A glutamate sits in a loop of the YhcH/YjgK/YiaL family protein, just ahead of a strand that carries two more. That acidic stretch is part of the surface this 65-residue minibinder had to work with. No experiment stands behind the structures or binding outcomes here; all are predictions.

The target: MENPVAKTIGTCERKRVVMIKDSVANVDLYSSVSRRLSGALSYLKTVSADMFEEETVEIEGQDVYAMHQLYETKSEEGRLYESHVTYIDVQYVLRGSEVIRVRDAGDLDVTTAYNAENDVTLYQLDDGTDVQLVSGDFVVLFPHDAHVPQLQTDRPSQVKKIVIKVRV

The starting binder: RRVRFSRREFFLRKARRFLRWLRKNNGAPEDADIFLQYFFQNGGSFASKFKDYDEFKAFILEALQ

Backbone model:
Amino acid sequence: MENPVAKTIGTCERKRVVMIKDSVANVDLYSSVSRRLSGALSYLKTVSADMFEEETVEIEGQDVYAMHQLYETKSEEGRLYESHVTYIDVQYVLRGSEVIRVRDAGDLDVTTAYNAENDVTLYQLDDGTDVQLVSGDFVVLFPHDAHVPQLQTDRPSQVKKIVIKVRV
Amino acid sequence: RRVRFSRREFFLRKARRFLRWLRKNNGAPEDADIFLQYFFQNGGSFASKFKDYDEFKAFILEALQ
């Protein structure tokens, strides 16, 4: 019964990644964490790939709104990390697959300072944790979770994505 | 409740807001180019209509005149 216990990992020298990754099948696990986040996750269960249109839908006014996006994934060349202050991102892959690279914004070099009108800070590309999302997967990206979305896995492919902005 | 903006209108609004903000805050011209490249890389099906970034940039700047 000798166990050094695990908590060596909790030291300050390790980078923190606080994002959540899960499947839409498990959204009920989050129902009591935050009313706005719960509403956002519940919305994901209502969207069909067959009737998908590029549009923005207000779930709860400007406090919670969804952007329906259609795009082809691409390589990281020319890409930047981004982060947001006013909103948390819920990014959900309805159809297709992509990689989102994530890293603590505090570890990145800012290239464009925070713009309040667009709620975005941009950072120079760097390494990070590559998170693969397939149909049915979502991530929750908090303000310090800087990310590079829409990255290809092996080659460019079409994605139907829902990004929900949840006001902090 | 439903959004009434096309992807073109959406991106033009964001680009216009950014450029206005940049001018008010004495931002460098290269910051505008970095942000427009960001829009191009994240523009999805709208951005795909353009041959390259230079064509996209010219379109946005002309539309915002």

## Ser34 and Leu35

Changing isoleucine 34 to serine and phenylalanine 35 to leucine was predicted to be roughly binding-neutral. Both substitutions trimmed hydrophobic bulk from the binder's second helix, but neither design could be placed reliably on the target. The start remained the current lead.

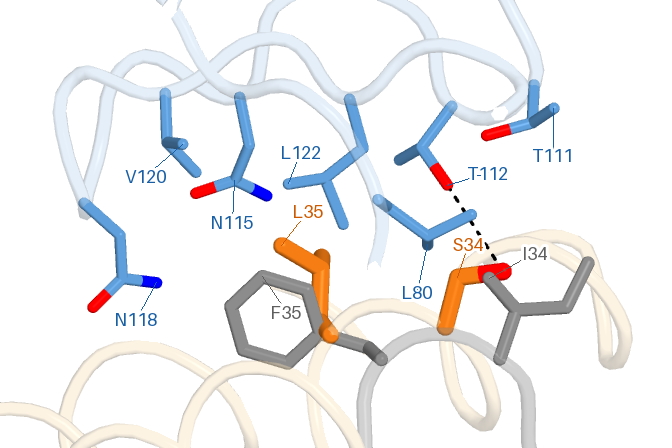
Ile34 to serine and Phe35 to leucine near target Thr112 and Leu122, with old side chains gray, new ones orange and target residues blue. Dashes in these pictures mark polar contacts in a single prediction; the description keeps to bonds found in a majority of the models.

## Leu34 and Asp45

With isoleucine 34 changed to leucine and serine 45 to aspartate, the target was expected to be held more weakly. The pair reshaped a second-helix side chain and added negative charge to the third helix. Without a dependable complex, neither could be blamed.

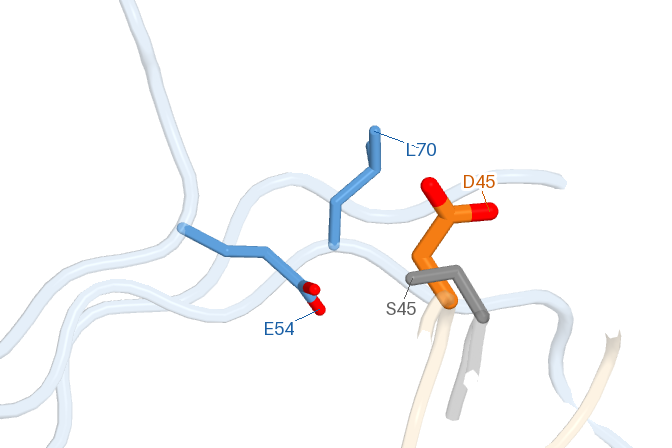
Ser45 to aspartate near target Glu54 and Leu70.

## Glu38

The computed effect of tyrosine 38 to glutamate was about nil. An acid replaced an aromatic ring in the second helix, and the binder's placement stayed uncertain.

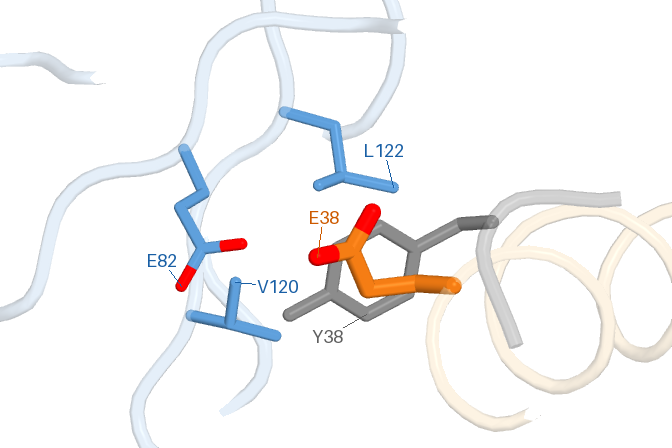
Tyr38 to glutamate near target Glu82, Val120 and Leu122.

## Val34

Isoleucine 34 to valine seemed to leave predicted affinity where it was. The side chain lost just one carbon, and no clear binding mode emerged.

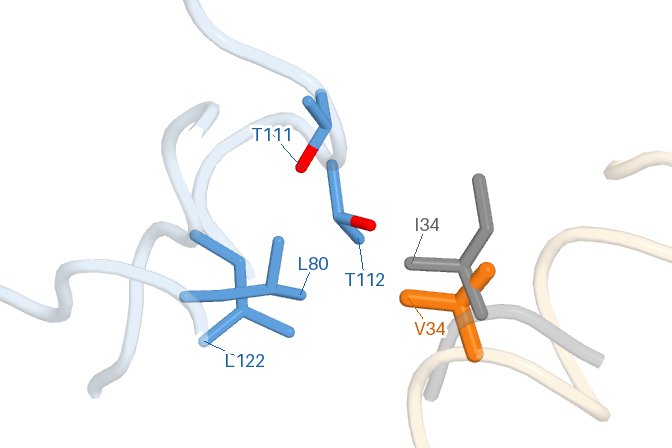
Ile34 to valine near target Leu80, Thr111, Thr112 and Leu122.

## Met1

After the change of arginine 1 to methionine, modelled binding was essentially unaltered. Removing this charged side chain from the binder's tip did not settle the complex.

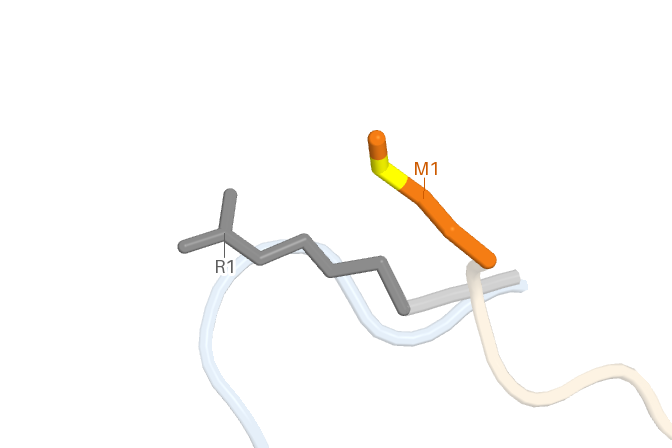
Arg1 to methionine, with the old binder overlaid on the new pose and no target residue close enough to draw.

## Ser18

Phenylalanine 18 to serine was about neutral for predicted binding. The first helix traded a large ring for a small hydroxyl, still with no trustworthy contacts to interpret.

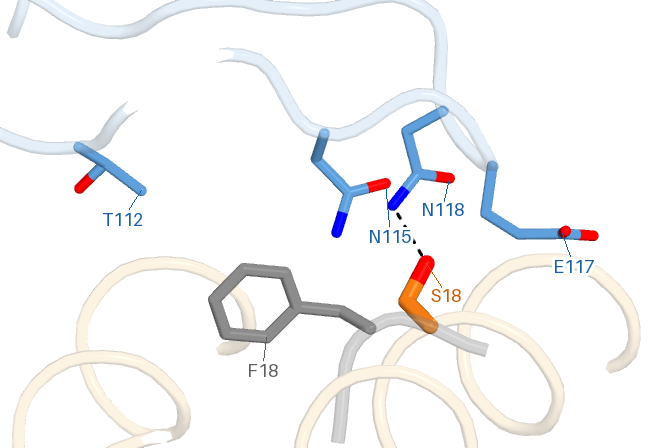
Phe18 to serine near target Asn115, Glu117 and Asn118.

## Met1 and Gly7

With arginine 1 changed to methionine and arginine 7 to glycine, the binder was predicted to hold the target more tightly. A well-defined complex appeared, in which Gly7, in the first helix, made a backbone-to-backbone hydrogen bond with target Glu54.

Met1 had no consistent partner and had done little alone, which points to the glycine. Having no side chain may have let its backbone approach the target's loop, an advantage that could outweigh arginine's attraction to an acidic surface. This mutant became the current lead.

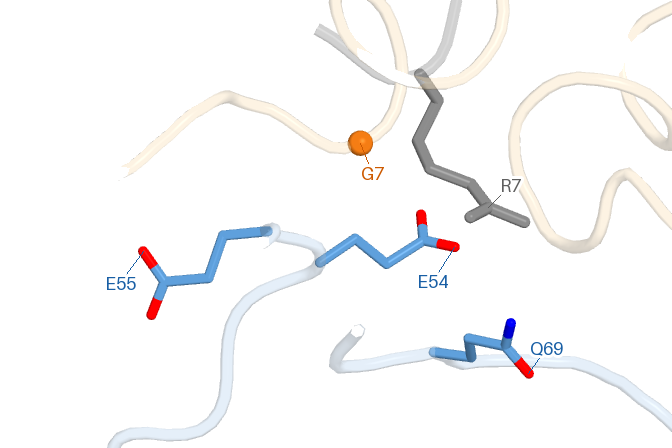
Arg7 to glycine near target Glu54, Glu55 and Gln69.

## Ser18 alongside Gly7

Phenylalanine 18 to serine now had an unfavorable effect on computed binding. The ring had rested against target Asn115, whereas serine hydrogen-bonded to target Asn118, which also picked up contact with binder Phe39. In this setting, those additions apparently did not repay the lost packing.

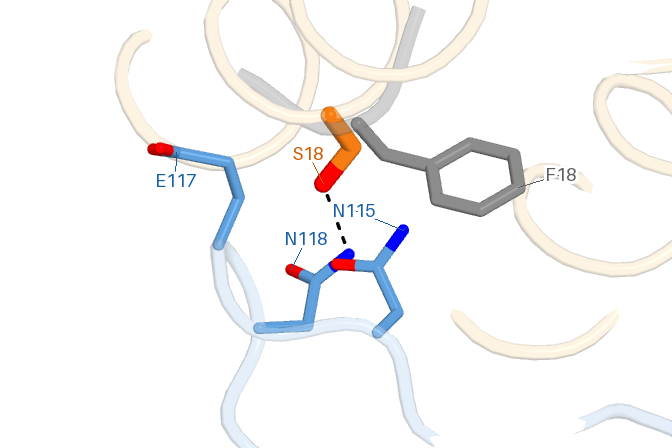
Phe18 to serine beside target Asn115, Glu117 and Asn118.

## Ile2

Arginine 2 to isoleucine left predicted affinity lower. From the binder's opening loop, arginine had lain against target Val57 and Ile59 and hydrogen-bonded to the Ile59 backbone. Isoleucine only grazed target Val57 and Glu58, probably missing both arginine's reach and its side-chain donors.

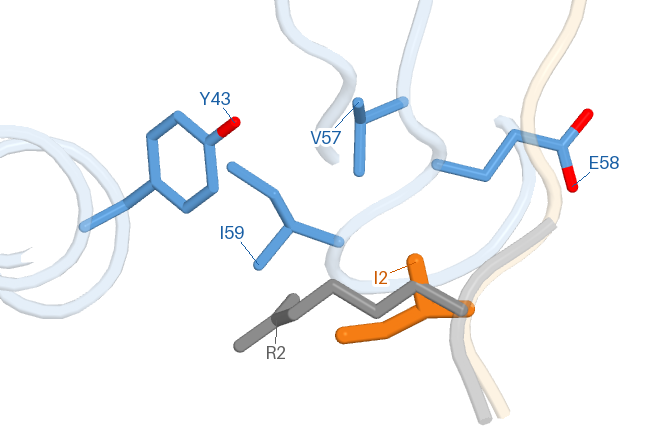
Arg2 to isoleucine near target Tyr43, Val57, Glu58 and Ile59.

## Asn4 and Arg38

Following arginine 4 to asparagine and tyrosine 38 to arginine, modelled binding was sharply reduced. Arg4, on the binder's strand, had formed a salt bridge with target Glu55 and packed against it and Val57. Tyr38 had hydrogen-bonded to target Glu82 and leaned on it and Leu122. With both replaced, the complex lost its definition, though the damage could not be divided between them.

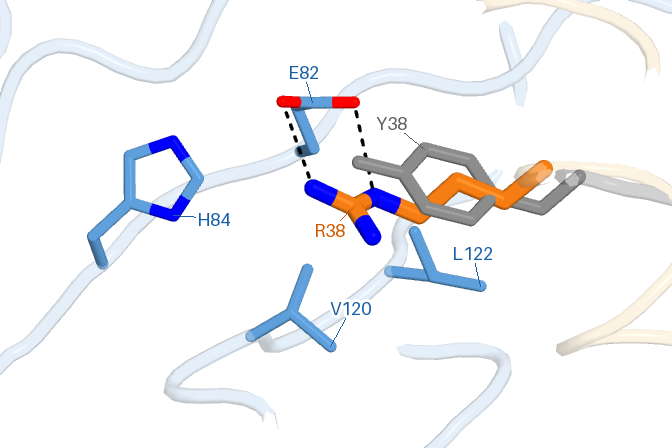
Tyr38 to arginine near target Glu82, His84, Val120 and Leu122.

## Glu18

Phenylalanine 18 to glutamate was a loss for predicted binding. Packing against target Asn115 gave way to hydrogen bonds with Asn115 and Asn118, while binder Arg17 gained bonds to target Asn118 and the Glu117 backbone. Polar groups must shed water to pair up, which may be why more hydrogen bonds brought no benefit.

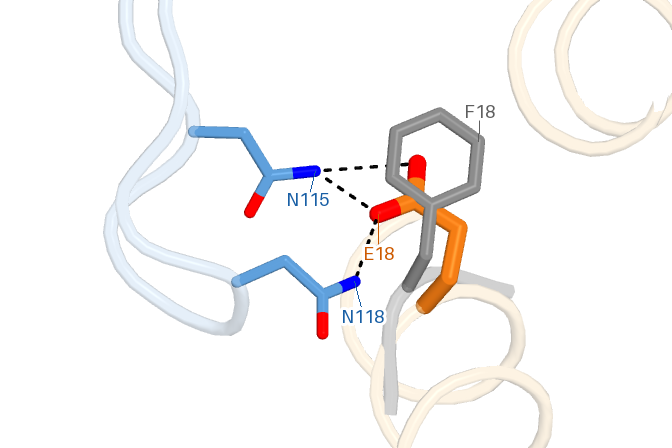
Phe18 to glutamate near target Asn115 and Asn118.

## Asn3 and Leu38

With valine 3 changed to asparagine and tyrosine 38 to leucine, the expected hold on the target was far weaker. Val3 had paired its backbone with that of target Glu58 and packed against it, and leucine could not supply tyrosine's hydrogen bond to target Glu82. The binder again had no reliable placement. Losing Tyr38 was common to both collapses, making it a suspect, although neither mutant isolated it.

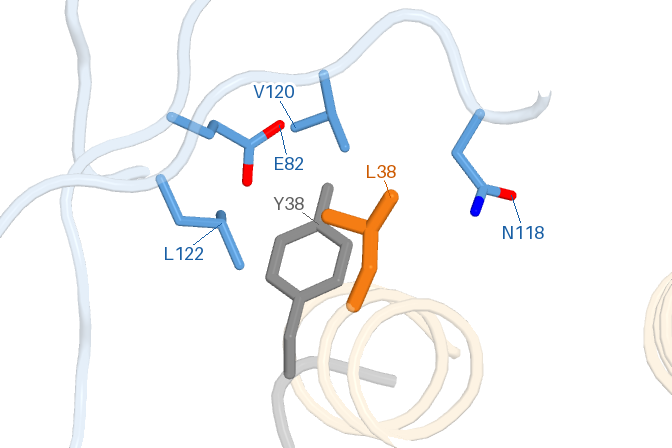
Tyr38 to leucine near target Glu82, Val120 and Leu122.

## Met5

The computed effect of phenylalanine 5 to methionine on binding was favorable. This strand position kept its backbone pairing with target Thr56 but lost the ring's packing there, so the contacts did not explain the gain. A flexible side chain may simply have fitted more easily. Met5 joined the current lead.

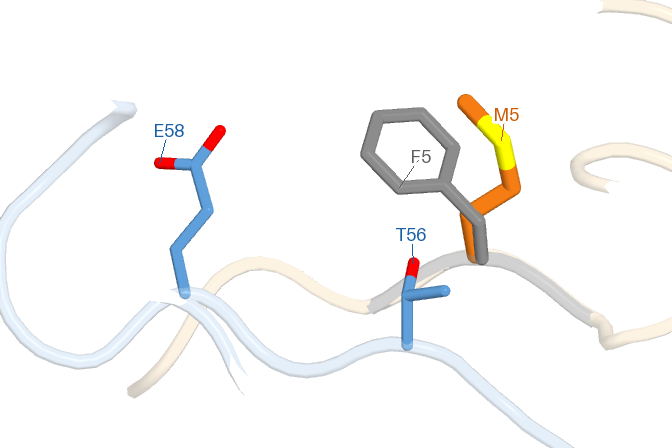
Phe5 to methionine near target Thr56 and Glu58.

## Tyr4 and Tyr45

Arginine 4 to tyrosine, together with serine 45 to tyrosine, left predicted affinity lower. Tyr4 still touched target Val57 but gave up the Glu55 salt bridge. Tyr45 kept its backbone bonds to target Glu54 and Leu70, while packing replaced serine's side-chain bond to Glu54.

Elsewhere, binder Arg2 lost its bond to target Ile59, and binder Phe18 gained packing on target Asn115. Each substitution took a polar partner from a target glutamate, so either could have been costly.

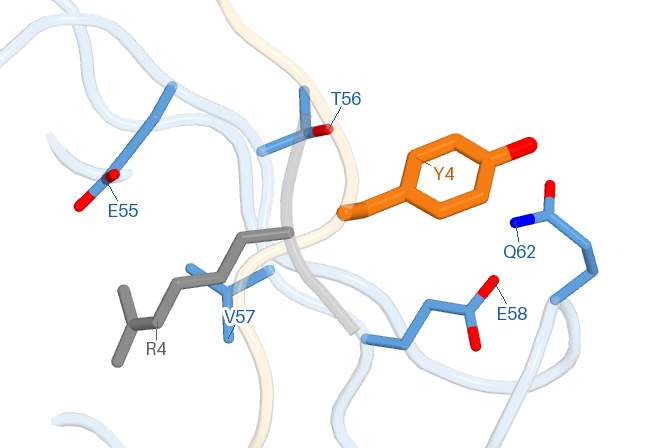
Arg4 to tyrosine near target Glu55, Thr56 and Val57.

## Trp38

After tyrosine 38 to tryptophan, modelled binding was about the same. Tryptophan preserved the hydrogen bond to target Glu82 and the packing on Glu82 and Leu122, and also reached Val120. Either aromatic donor seemed to serve, and the current lead kept tyrosine.

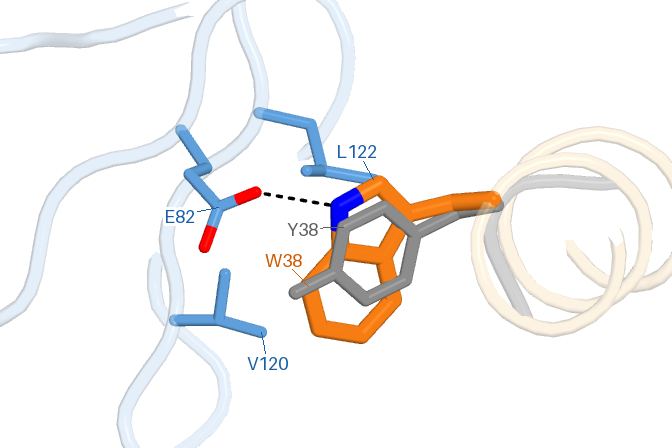
Tyr38 to tryptophan near target Glu82, Val120 and Leu122.

## Ser18 and Tyr46

Phenylalanine 18 to serine with phenylalanine 46 to tyrosine was a gain for predicted binding. Phe18 had by now only brushed target Asn115 and Asn118, and serine hydrogen-bonded to both. In the third helix, Tyr46 turned a glancing contact with target Glu54 into firmer packing. Binder Lys14 and Trp21 settled against target Asn118 and Ala116, respectively, and the backbone of binder Asn42 bonded to target Gln150.

Serine alone had been neutral once and harmful once, so its value probably depended on context, perhaps Tyr46 or Met5. Both new substitutions entered the current lead.

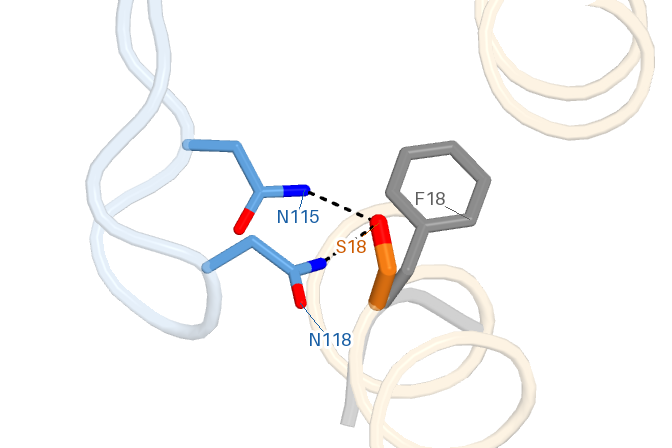
Phe18 to serine near target Asn115 and Asn118.

## Ile35

With phenylalanine 35 changed to isoleucine, the target was predicted to be held more tightly. The ring had touched target Thr112, Asn115, Val120 and Leu122. Isoleucine kept only Thr112, while binder Tyr38 gained contact with target Val120. The smaller side chain may have let the second helix seat better, and it was kept.

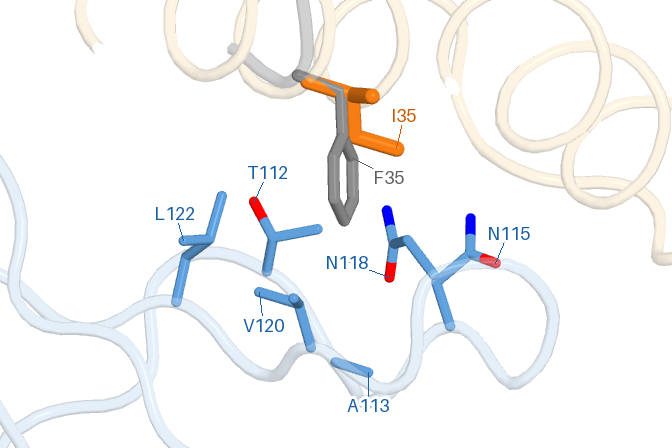
Phe35 to isoleucine near target Thr112, Asn115, Val120 and Leu122.

## What the target wants

The best design carried Met1, Met5, Gly7, Ser18, Ile35 and Tyr46, and was predicted to bind far better than the start.

Its sequence: MRVRMSGREFFLRKARRSLRWLRKNNGAPEDADIILQYFFQNGGSYASKFKDYDEFKAFILEALQ

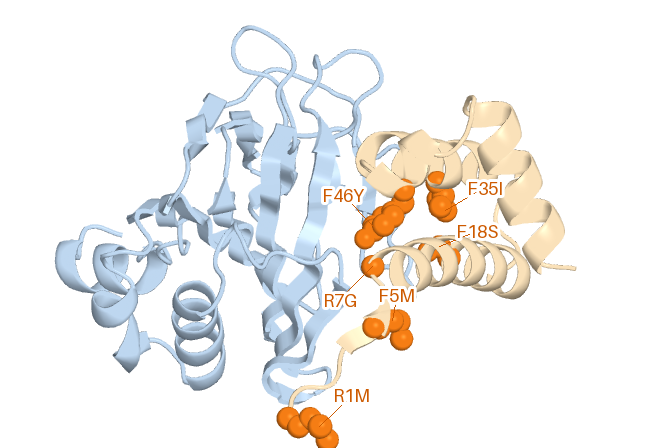
The final complex, with the target pale blue, the binder pale orange and side chains that differ from the start as orange spheres.

The predictions favored backbone pairing along the target's acidic stretch, with binder Val3, Met5 and Gly7 meeting Glu58, Thr56 and Glu54. They preferred glycine to arginine at binder position 7 and methionine to phenylalanine at 5. Long arginines suited positions 2 and 4, one lying on target Tyr43 and Val57, the other bridging to Glu55. Binder Ser45 offered target Glu54 a small hydrogen-bond donor, and Tyr46 offered it a ring to pack against.

Across the site, the models favored an aromatic donor at binder position 38, facing target Glu82, Val120 and Leu122, with a modest hydrophobic side chain at 35. Binder Lys14, Arg17, Ser18 and Trp21 covered the target's loop from Asn115 to Asn118.

The predictions argued against isoleucine at binder position 2, against making 18 polar on its own, and against the paired substitutions that removed Val3, Arg4, Tyr38 or Ser45.